The target, a DNA-directed DNA polymerase from Rhizobium: MAELRGIPCIEIQDVEPTRKGMAVTRSAGSPMTSLAFLQQAITAHATMAAEKLRRHGLVASHMTVFFHTNVFNNTPRDSSSRTAKLSPPSNSTMALVQTALRCAQKAWKGNRERNGFAYTKAGVMLDDLVPEELAPVDLFAHEQAKSA

The starting design, a 68-residue minibinder: QSRKEMSEDLRYMFRFLERNIKSPKARKLLRKRLRYLEKNPGEESMEIYSEAFDVMMDEFEEEEEEEE

The predicted pose of the binder on its target:
Amino acid sequence: MAELRGIPCIEIQDVEPTRKGMAVTRSAGSPMTSLAFLQQAITAHATMAAEKLRRHGLVASHMTVFFHTNVFNNTPRDSSSRTAKLSPPSNSTMALVQTALRCAQKAWKGNRERNGFAYTKAGVMLDDLVPEELAPVDLFAHEQAKSA
Amino acid sequence: QSRKEMSEDLRYMFRFLERNIKSPKARKLLRKRLRYLEKNPGEESMEIYSEAFDVMMDEFEEEEEEEE
Repeated sequence: MAELRGIPCIEIQDVEPTRKGMAVTRSAGSPMTSLAFLQQAITAHATMAAEKLRRHGLVASHMTVFFHTNVFNNTPRDSSSRTAKLSPPSNSTMALVQTALRCAQKAWKGNRERNGFAYTKAGVMLDDLVPEELAPVDLFAHEQAKSA
Repeated sequence: QSRKEMSEDLRYMFRFLERNIKSPKARKLLRKRLRYLEKNPGEESMEIYSEAFDVMMDEFEEEEEEEE
């Protein structure tokens, strides 16, 4: 028990005043009437979002997945979203896709593959963007070892 | 009381747009919706705001594509 976590530091959180977020959001050409169909679209969106992050040399700490129906028809309406933290912050396609798919699954209403809604828009939003070279690392932890 | 317990997701999404969207028309709509949301805490679902949200996300998506 002598070894506590490594060396925490006062992280470089809250350093960026104007961190612009990124998003990939597209109207679907066909309604997404199943979780699998939604997750296919979300996978494409998260993949593009990860490429966009890498193109700009950034990593993201938060992701929001959202999807909702069109309001023009006499069809059931729904709007769903879920936010998750990326720990560690990331620009990896695999990390973003895995997180996005879990967000979509957790935001999905009902426990069946079809839930009675035909979603027409879905998107992946990324926030808390920092330059990759400044991304937090677990450098300095004031572990609980310093109690008293 | 300075900030009601709104859905974190809804609050996050509108603040995201406020920081990132460039269109003056979209920004005016966004601020109007944020004020309404703060005054009407029982109406925090995206369903209530989805039309406005779609307009703003479409604008943001177009702006991003122009920058690439």

The site is a set of target strands with a hydrophobic center around Ala23, Phe66 and Met125, bordered by charged residues such as Lys52, Arg77, Lys121 and Asp127. The binder meets it with helices 1 and 3. None of these binders has been made or assayed, so all structures and binding effects are predictions. Each mutant is compared with the baseline, the best design up to that point.

Problem: What do V55A/E64Q, both in helix 3, do to the starting design?

Solution: The mutant ranks better and becomes the baseline. Gln64 keeps the hydrogen bond that Glu64 makes to the backbone of target Ala23 but gives up a salt bridge to target Lys52, suggesting that the charge is dispensable. Binder Met57 and Glu61 also gain contact with that alanine. Position 55 has no lasting target contact before or after, although its swap may still contribute.

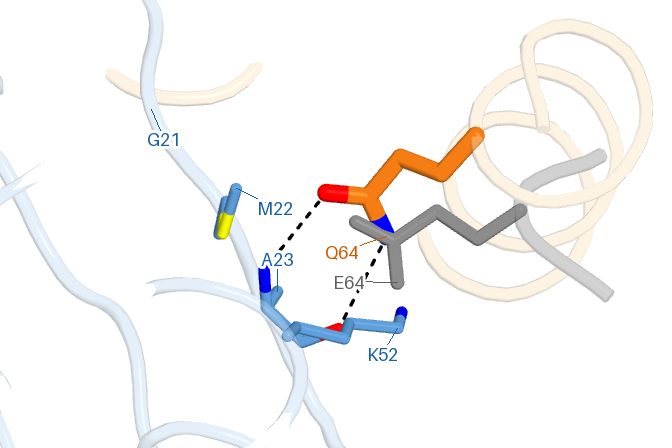
E64Q, with the old side chain gray, the new one orange, and target Gly21, Met22, Ala23 and Lys52 blue. Only one of the repeated predictions is pictured each time, with dashes for its possible hydrogen bonds; the discussion ignores those that don't recur across predictions.

Problem: How does D54N/F60Y, in the same helix, fare?

Solution: It ranks far worse. Asn54 keeps a hydrogen bond to target His68 but loses the one to target Asn70. Phe60 rests against target Met22 and Ala23, whereas Tyr60 leaves the methionine and hydrogen-bonds to the alanine's backbone. The binder shifts, and its Met57 parts from target Met125. The new polar bond may come at the expense of hydrophobic packing, though either swap could be responsible.

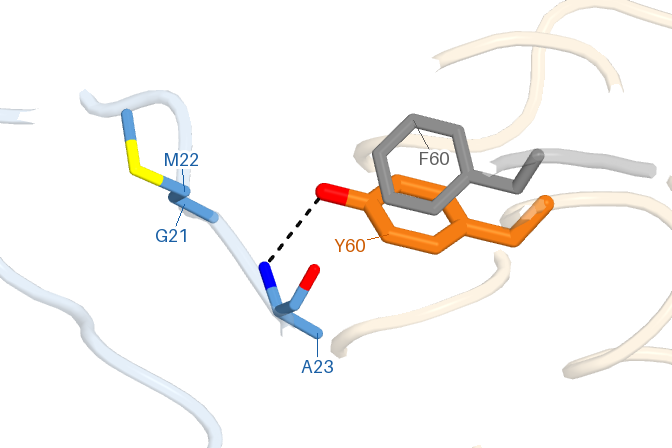
F60Y beside target Gly21, Met22 and Ala23.

Problem: What follows from S50E/F60Q/E65R, spread along helix 3?

Solution: The predicted effect is strongly negative, and the binder can no longer be placed reliably. In the baseline, Ser50 grazes target His68 and Thr69, Phe60 covers a nonpolar patch, and Glu65 pairs with target Arg26. A polar amide on that patch and an arginine facing another arginine are both plausible causes.

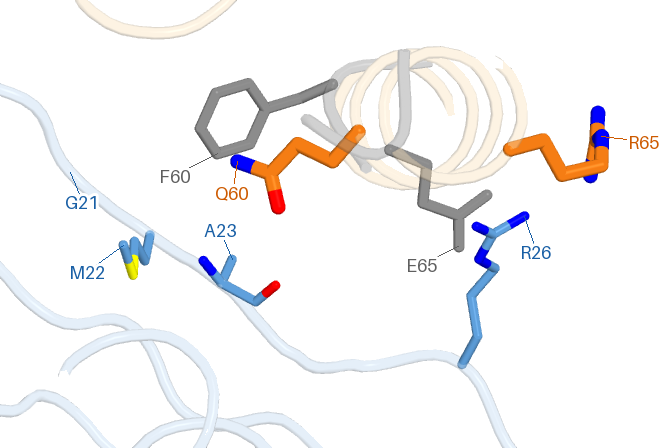
F60Q/E65R laid onto the baseline pose, near target Met22, Ala23 and Arg26.

Problem: What is the effect of M46Q/E47K, early in helix 3?

Solution: The pair is predicted to weaken binding. Met46 lies against target Ser79, while the more polar Gln46 finds no stable partner. Glu47 forms a salt bridge with target Arg77, which Lys47 only brushes. Lost packing, repulsion between positive charges, or both could explain the decline.

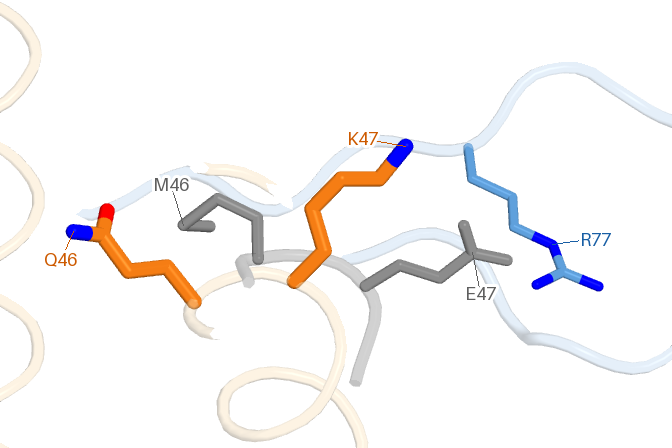
M46Q/E47K near target Arg77, with the old binder laid onto the new pose.

Problem: How does D9S/Y12T/E61L, with two swaps in helix 1 and one in helix 3, compare?

Solution: The modelled interface improves, and all three swaps are kept. Asp9 hydrogen-bonds to target Ser81; the smaller Ser9 bonds to target Ser79 as well, and to the backbone of Ser81. Thr12 largely gives up the tyrosine's contacts with target Thr64 and Met125. Leu61 loses the glutamate's hydrogen bonds to target Thr25 and Arg26 but offers nonpolar surface to target Ala23 and Thr25. A closer fit along the serine-rich strand, which binder Leu10 now also reaches, may outweigh the losses.

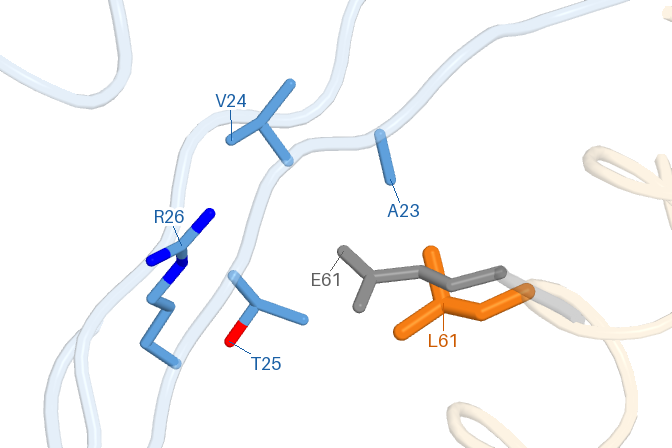
E61L against target Ala23, Val24, Thr25 and Arg26.

Problem: What happens with L61Q/Q64H, late in helix 3?

Solution: This mutant is disfavored by the calculation. Gln61 adds a hydrogen bond to the backbone of target Thr25 but lacks the leucine's contact with target Ala23. His64 turns to target Arg19, abandoning the glutamine's contact with target Met22 and its backbone bond to Ala23. Both swaps thus withdraw from the same alanine, a likely cost.

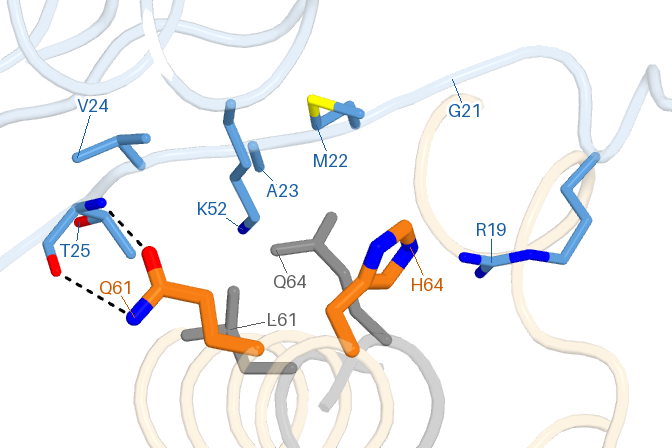
L61Q/Q64H among target Arg19, Met22, Ala23 and Thr25.

Problem: Where does F16Y/R19M/E47D, spanning helices 1 and 3, rank?

Solution: It ranks worse than the baseline. Tyr16 hydrogen-bonds to the backbone of target Met22 and Leu126 but loses the phenylalanine's packing against target Gly21 and Ala23. Uncharged Met19 cannot keep the arginine's salt bridge to target Asp127. Asp47 preserves the pairing with target Arg77, so the helix 1 swaps are the likelier cause.

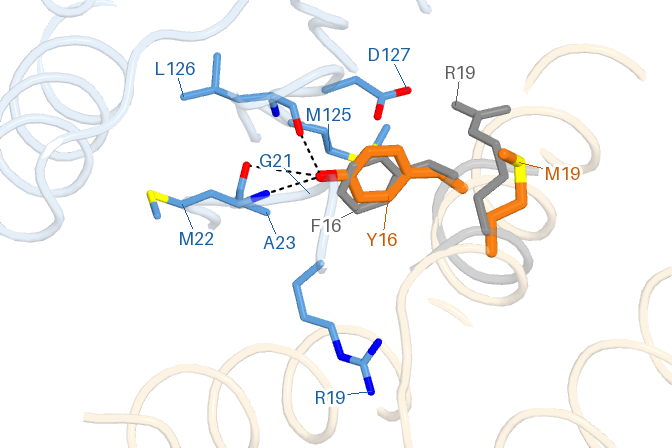
F16Y/R19M with target Gly21, Met22, Met125, Leu126 and Asp127.

Problem: What does S9A/F16M/F60T do to those two helices?

Solution: The modelled interface deteriorates sharply, leaving no trustworthy arrangement to inspect. Ala9 lacks the hydroxyl that suits target Ser79 and Ser81. The other swaps remove the aromatic rings that together cover target Met22, Ala23 and Met125. A flexible methionine and a short threonine probably cover that surface poorly, but the three effects cannot be separated.

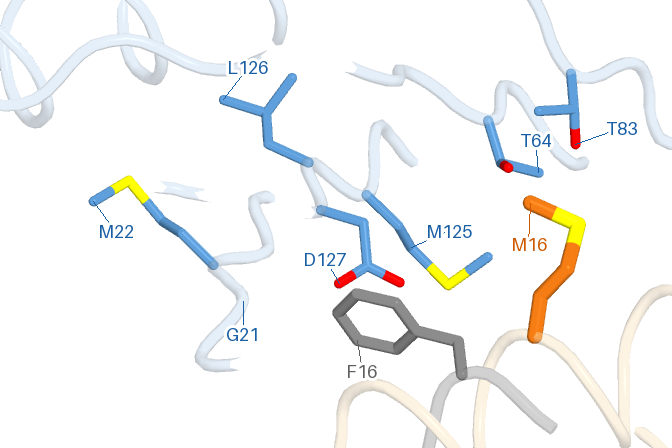
F16M laid onto the baseline pose, by target Gly21, Met22, Met125 and Asp127.

Problem: And S9N/M57W/Q64V, again in helices 1 and 3?

Solution: The calculation strongly disfavors it and cannot settle where the binder sits. Baseline Met57 fits among target Ala23, Thr25 and Met125, where a rigid tryptophan may be too bulky. Asn9 is larger than the serine it replaces, and the Val64 side chain cannot hydrogen-bond to the target backbone. Any of these could contribute.

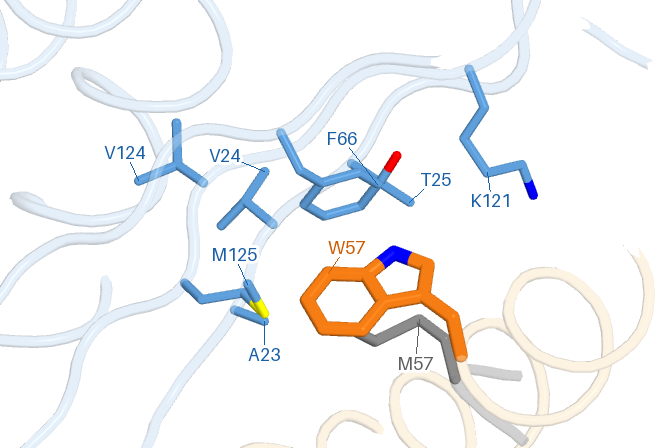
M57W amid target Ala23, Thr25, Phe66 and Met125.

Problem: What comes of E47D/E67A/E68P, in helix 3 and the tail beyond it?

Solution: The ranking is essentially unchanged, and the baseline stays. Asp47 still pairs with target Arg77 and also touches target Val71. Ala67 loses a salt bridge to target Lys20, and Pro68 loses those to target Lys52 and Arg55. These terminal charge pairs seem to add little, as is common where water competes for them.

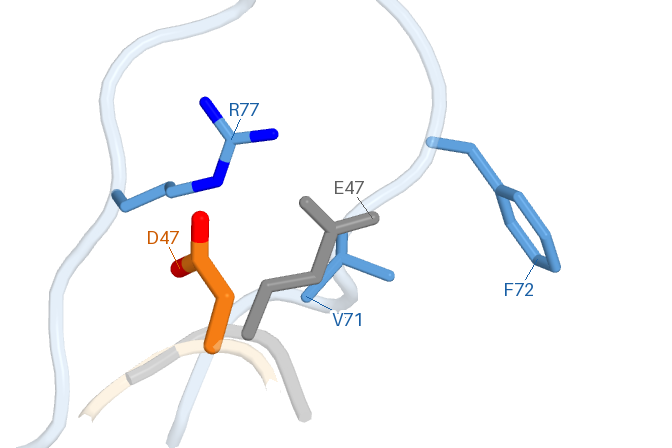
E47D next to target Val71, Phe72 and Arg77.

Problem: How does the design respond to E47A/S50M in helix 3?

Solution: The predicted effect is positive, making this the new baseline. Ser50 touches only target His68, whereas Met50 extends across target His68, Thr69, Val71 and Ser79. Ala47 gives up the salt bridge to target Arg77 but sits against that residue and Val71. The long, pliable methionine plausibly fills space that serine leaves empty, although neither swap is tried alone.

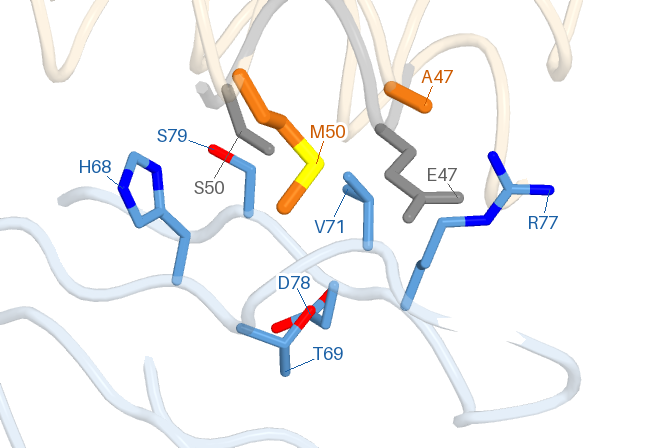
E47A/S50M with target His68, Thr69, Val71, Arg77 and Ser79, the old binder laid onto the new pose.

Problem: What do the two helix 1 arginines of M13R/N20R bring?

Solution: They are predicted to weaken binding greatly, and no dependable complex emerges. Baseline Met13 nestles against target Phe66, Ser81 and Met125, while Asn20 hydrogen-bonds to the backbone of target Gly21. Burying a charge at position 13 is a likely penalty, but this mutant alone cannot distinguish the two swaps.

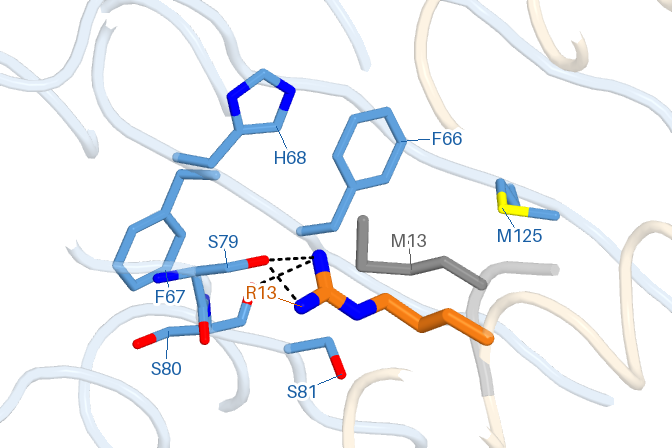
M13R facing target Phe66, His68, Ser81 and Met125.

Problem: What is the result of F16L/R19W/E51Y, across helices 1 and 3?

Solution: The mutant ranks far worse, and its placement is too uncertain to read. Baseline Phe16 spans target Gly21 to Ala23, Met125 and Asp127, an area leucine may be too small to cover. Trp19 cannot supply the salt bridge to target Asp127, and Tyr51 puts a ring where glutamate meets target Val71. Their shares in the loss are unknown.

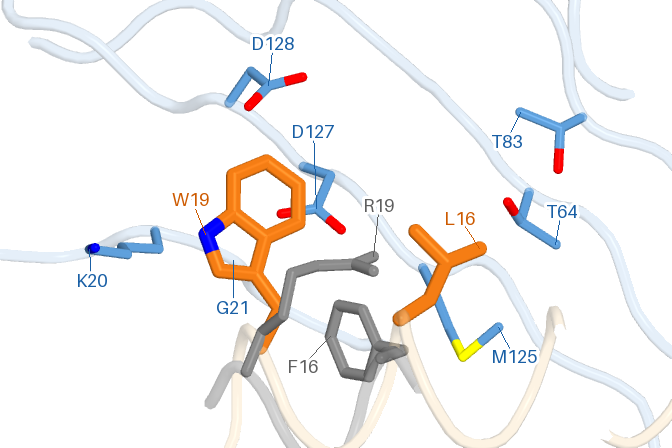
F16L/R19W laid onto the baseline pose, near target Gly21, Met125 and Asp127.

Problem: How does L10F/Q64E/E68W, in helix 1, helix 3 and the tail, turn out?

Solution: The predicted effect is negative. Phe10 touches target Ser79 just as leucine does. Glu64 keeps its backbone hydrogen bond and regains the salt bridge to target Lys52. Trp68 loses the glutamate's bridge to that lysine but spreads over target Lys20, Met22, His56, Leu58 and Leu129. Binder Phe53 leaves target His68; beyond that, the contacts do little to explain the drop.

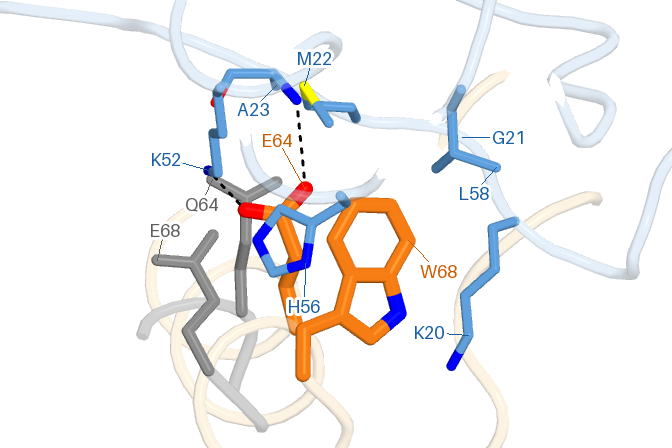
Q64E/E68W with target Lys20, Met22, Ala23, Lys52 and His56.

Problem: What about S2H/N20R/L30A, in helices 1 and 2?

Solution: This mutant is predicted to strengthen binding and takes over as the baseline. Unlike Ser2, His2 engages the target, hydrogen-bonding to its Asp78 and touching its Lys109 and Phe117. Arg20 trades the asparagine's backbone bond for salt bridges with target Asp127 and Asp128. Position 30 has no lasting target contact either way. New anchors at both ends of helix 1 seem to outweigh some packing lost by binder Met13 and Phe16.

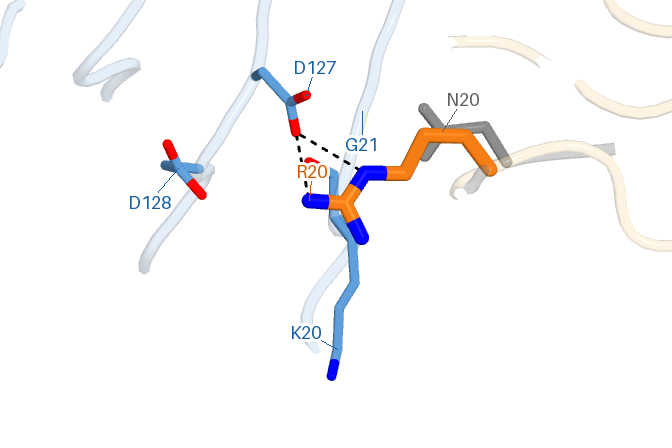
N20R beside target Lys20, Gly21, Asp127 and Asp128.

Problem: Where does H2S/M50L/F60L, in helices 1 and 3, leave the design?

Solution: The modelled interface deteriorates severely. Ser2 loses the histidine's bond to target Asp78 and only skims target Lys109. Branched Leu50 keeps the methionine's contacts with target His68 and Val71 but misses Thr69. Leu60 no longer holds target Met22 and Ala23, which suggests that this position needs phenylalanine's reach as well as its hydrophobicity.

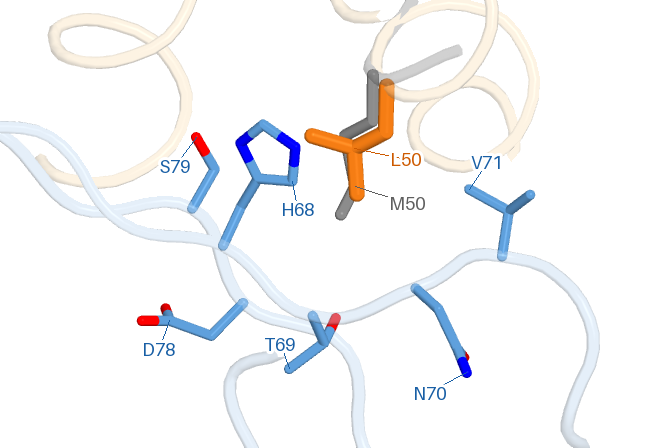
M50L against target His68, Thr69 and Val71.

Problem: What does M13R/E43D/E67A, in helix 1, a loop and helix 3, produce?

Solution: It ranks worse. Arg13 stays against target Phe66 and adds hydrogen bonds to target His68, Ser79 and the backbone of Phe67 and Ser80. Meanwhile, binder Asp54 loses its salt bridge to target Lys121. Positions 43 and 67 make no persistent target contact before or after, so suspicion falls on Arg13, whose new bonds may not repay the cost of removing a charge from water.

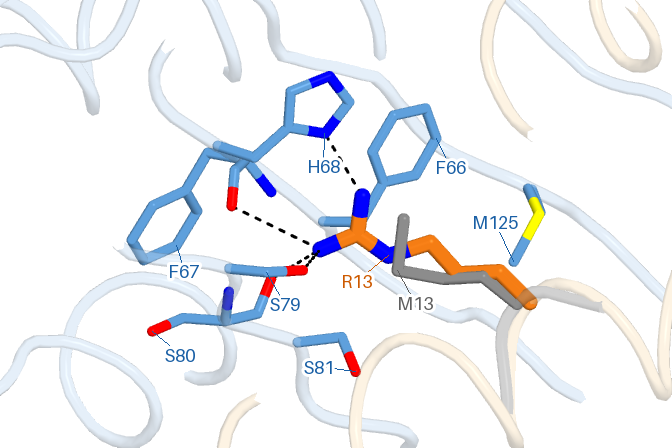
M13R with target Phe66, Phe67, His68, Ser79 and Ser80.

Problem: How does M6W/E51M/E68W, in helix 1, helix 3 and the tail, compare?

Solution: The predicted effect is about neutral, and the swaps are not kept. Met6 lies against target Arg77 and Asp78, whereas Trp6 scarcely reaches target Ser79. Binder His2 also loses hold of target Asp78 and Lys109. Met51 matches the glutamate's contacts with target Val71 and Phe72, and Trp68 exchanges salt bridges for contact with target Met22, Leu58 and Leu129. Gains at one end may offset losses at the other.

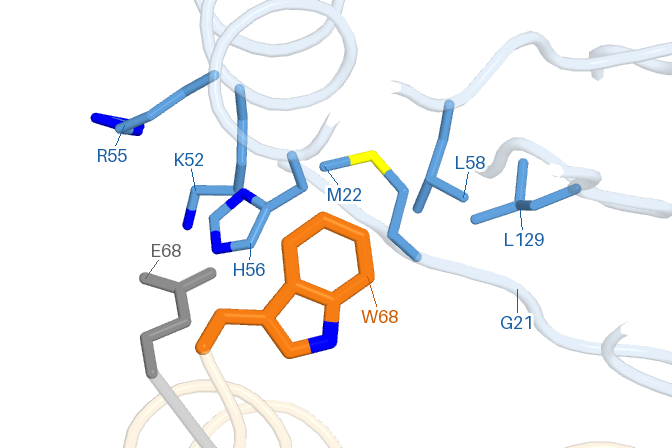
E68W among target Met22, Lys52, Arg55, His56, Leu58 and Leu129.

The best design overall carries S2H/D9S/Y12T/N20R/L30A/E47A/S50M/V55A/E61L/E64Q and ranks far better than the start, with a confidently predicted interface.

Its sequence: QHRKEMSESLRTMFRFLERRIKSPKARKLARKRLRYLEKNPGEESMAIYMEAFDAMMDEFLEEQEEEE

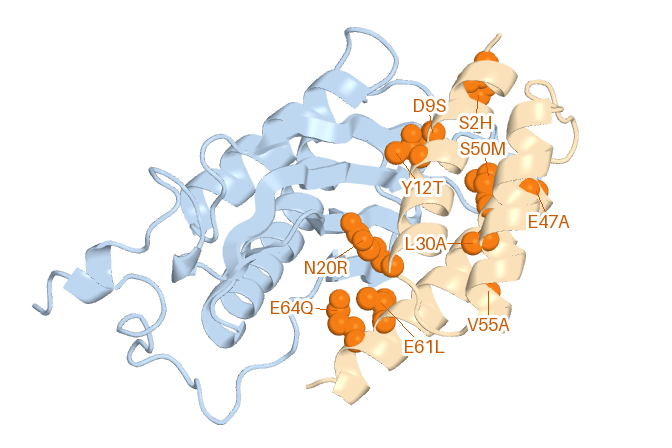
The whole final complex, with the target pale blue, the binder pale orange, and side chains that differ from the start as orange spheres.

Against this target, the predictions favor a hydrophobic center, with binder Met13, Phe16, Phe53, Met57, Phe60 and Leu61 covering target Met22, Ala23, Thr25, Phe66 and Met125. Beside it, they favor a long, flexible Met50 and a small Ala47 against the target stretch from His68 to Arg77. Because swaps always come in groups, these preferences are inferences.

Around that center, the predictions favor well-matched polar groups: His2 for target Asp78, a small hydroxyl at position 9 for target Ser79 and Ser81, Arg20 for target Asp127 and Asp128, Asp54 for target His68 and Lys121, and a neutral Gln64 for the backbone of target Ala23. Binder positions 67 and 68 appear more forgiving.

The predictions disfavor mutants that replace Phe16 or Phe60, put arginine at position 13 or tryptophan at 57, or set positive charges opposite target Arg26 or Arg77. Extra hydrogen bonds are no guarantee of a better ranking, especially when they come with lost packing in the hydrophobic center.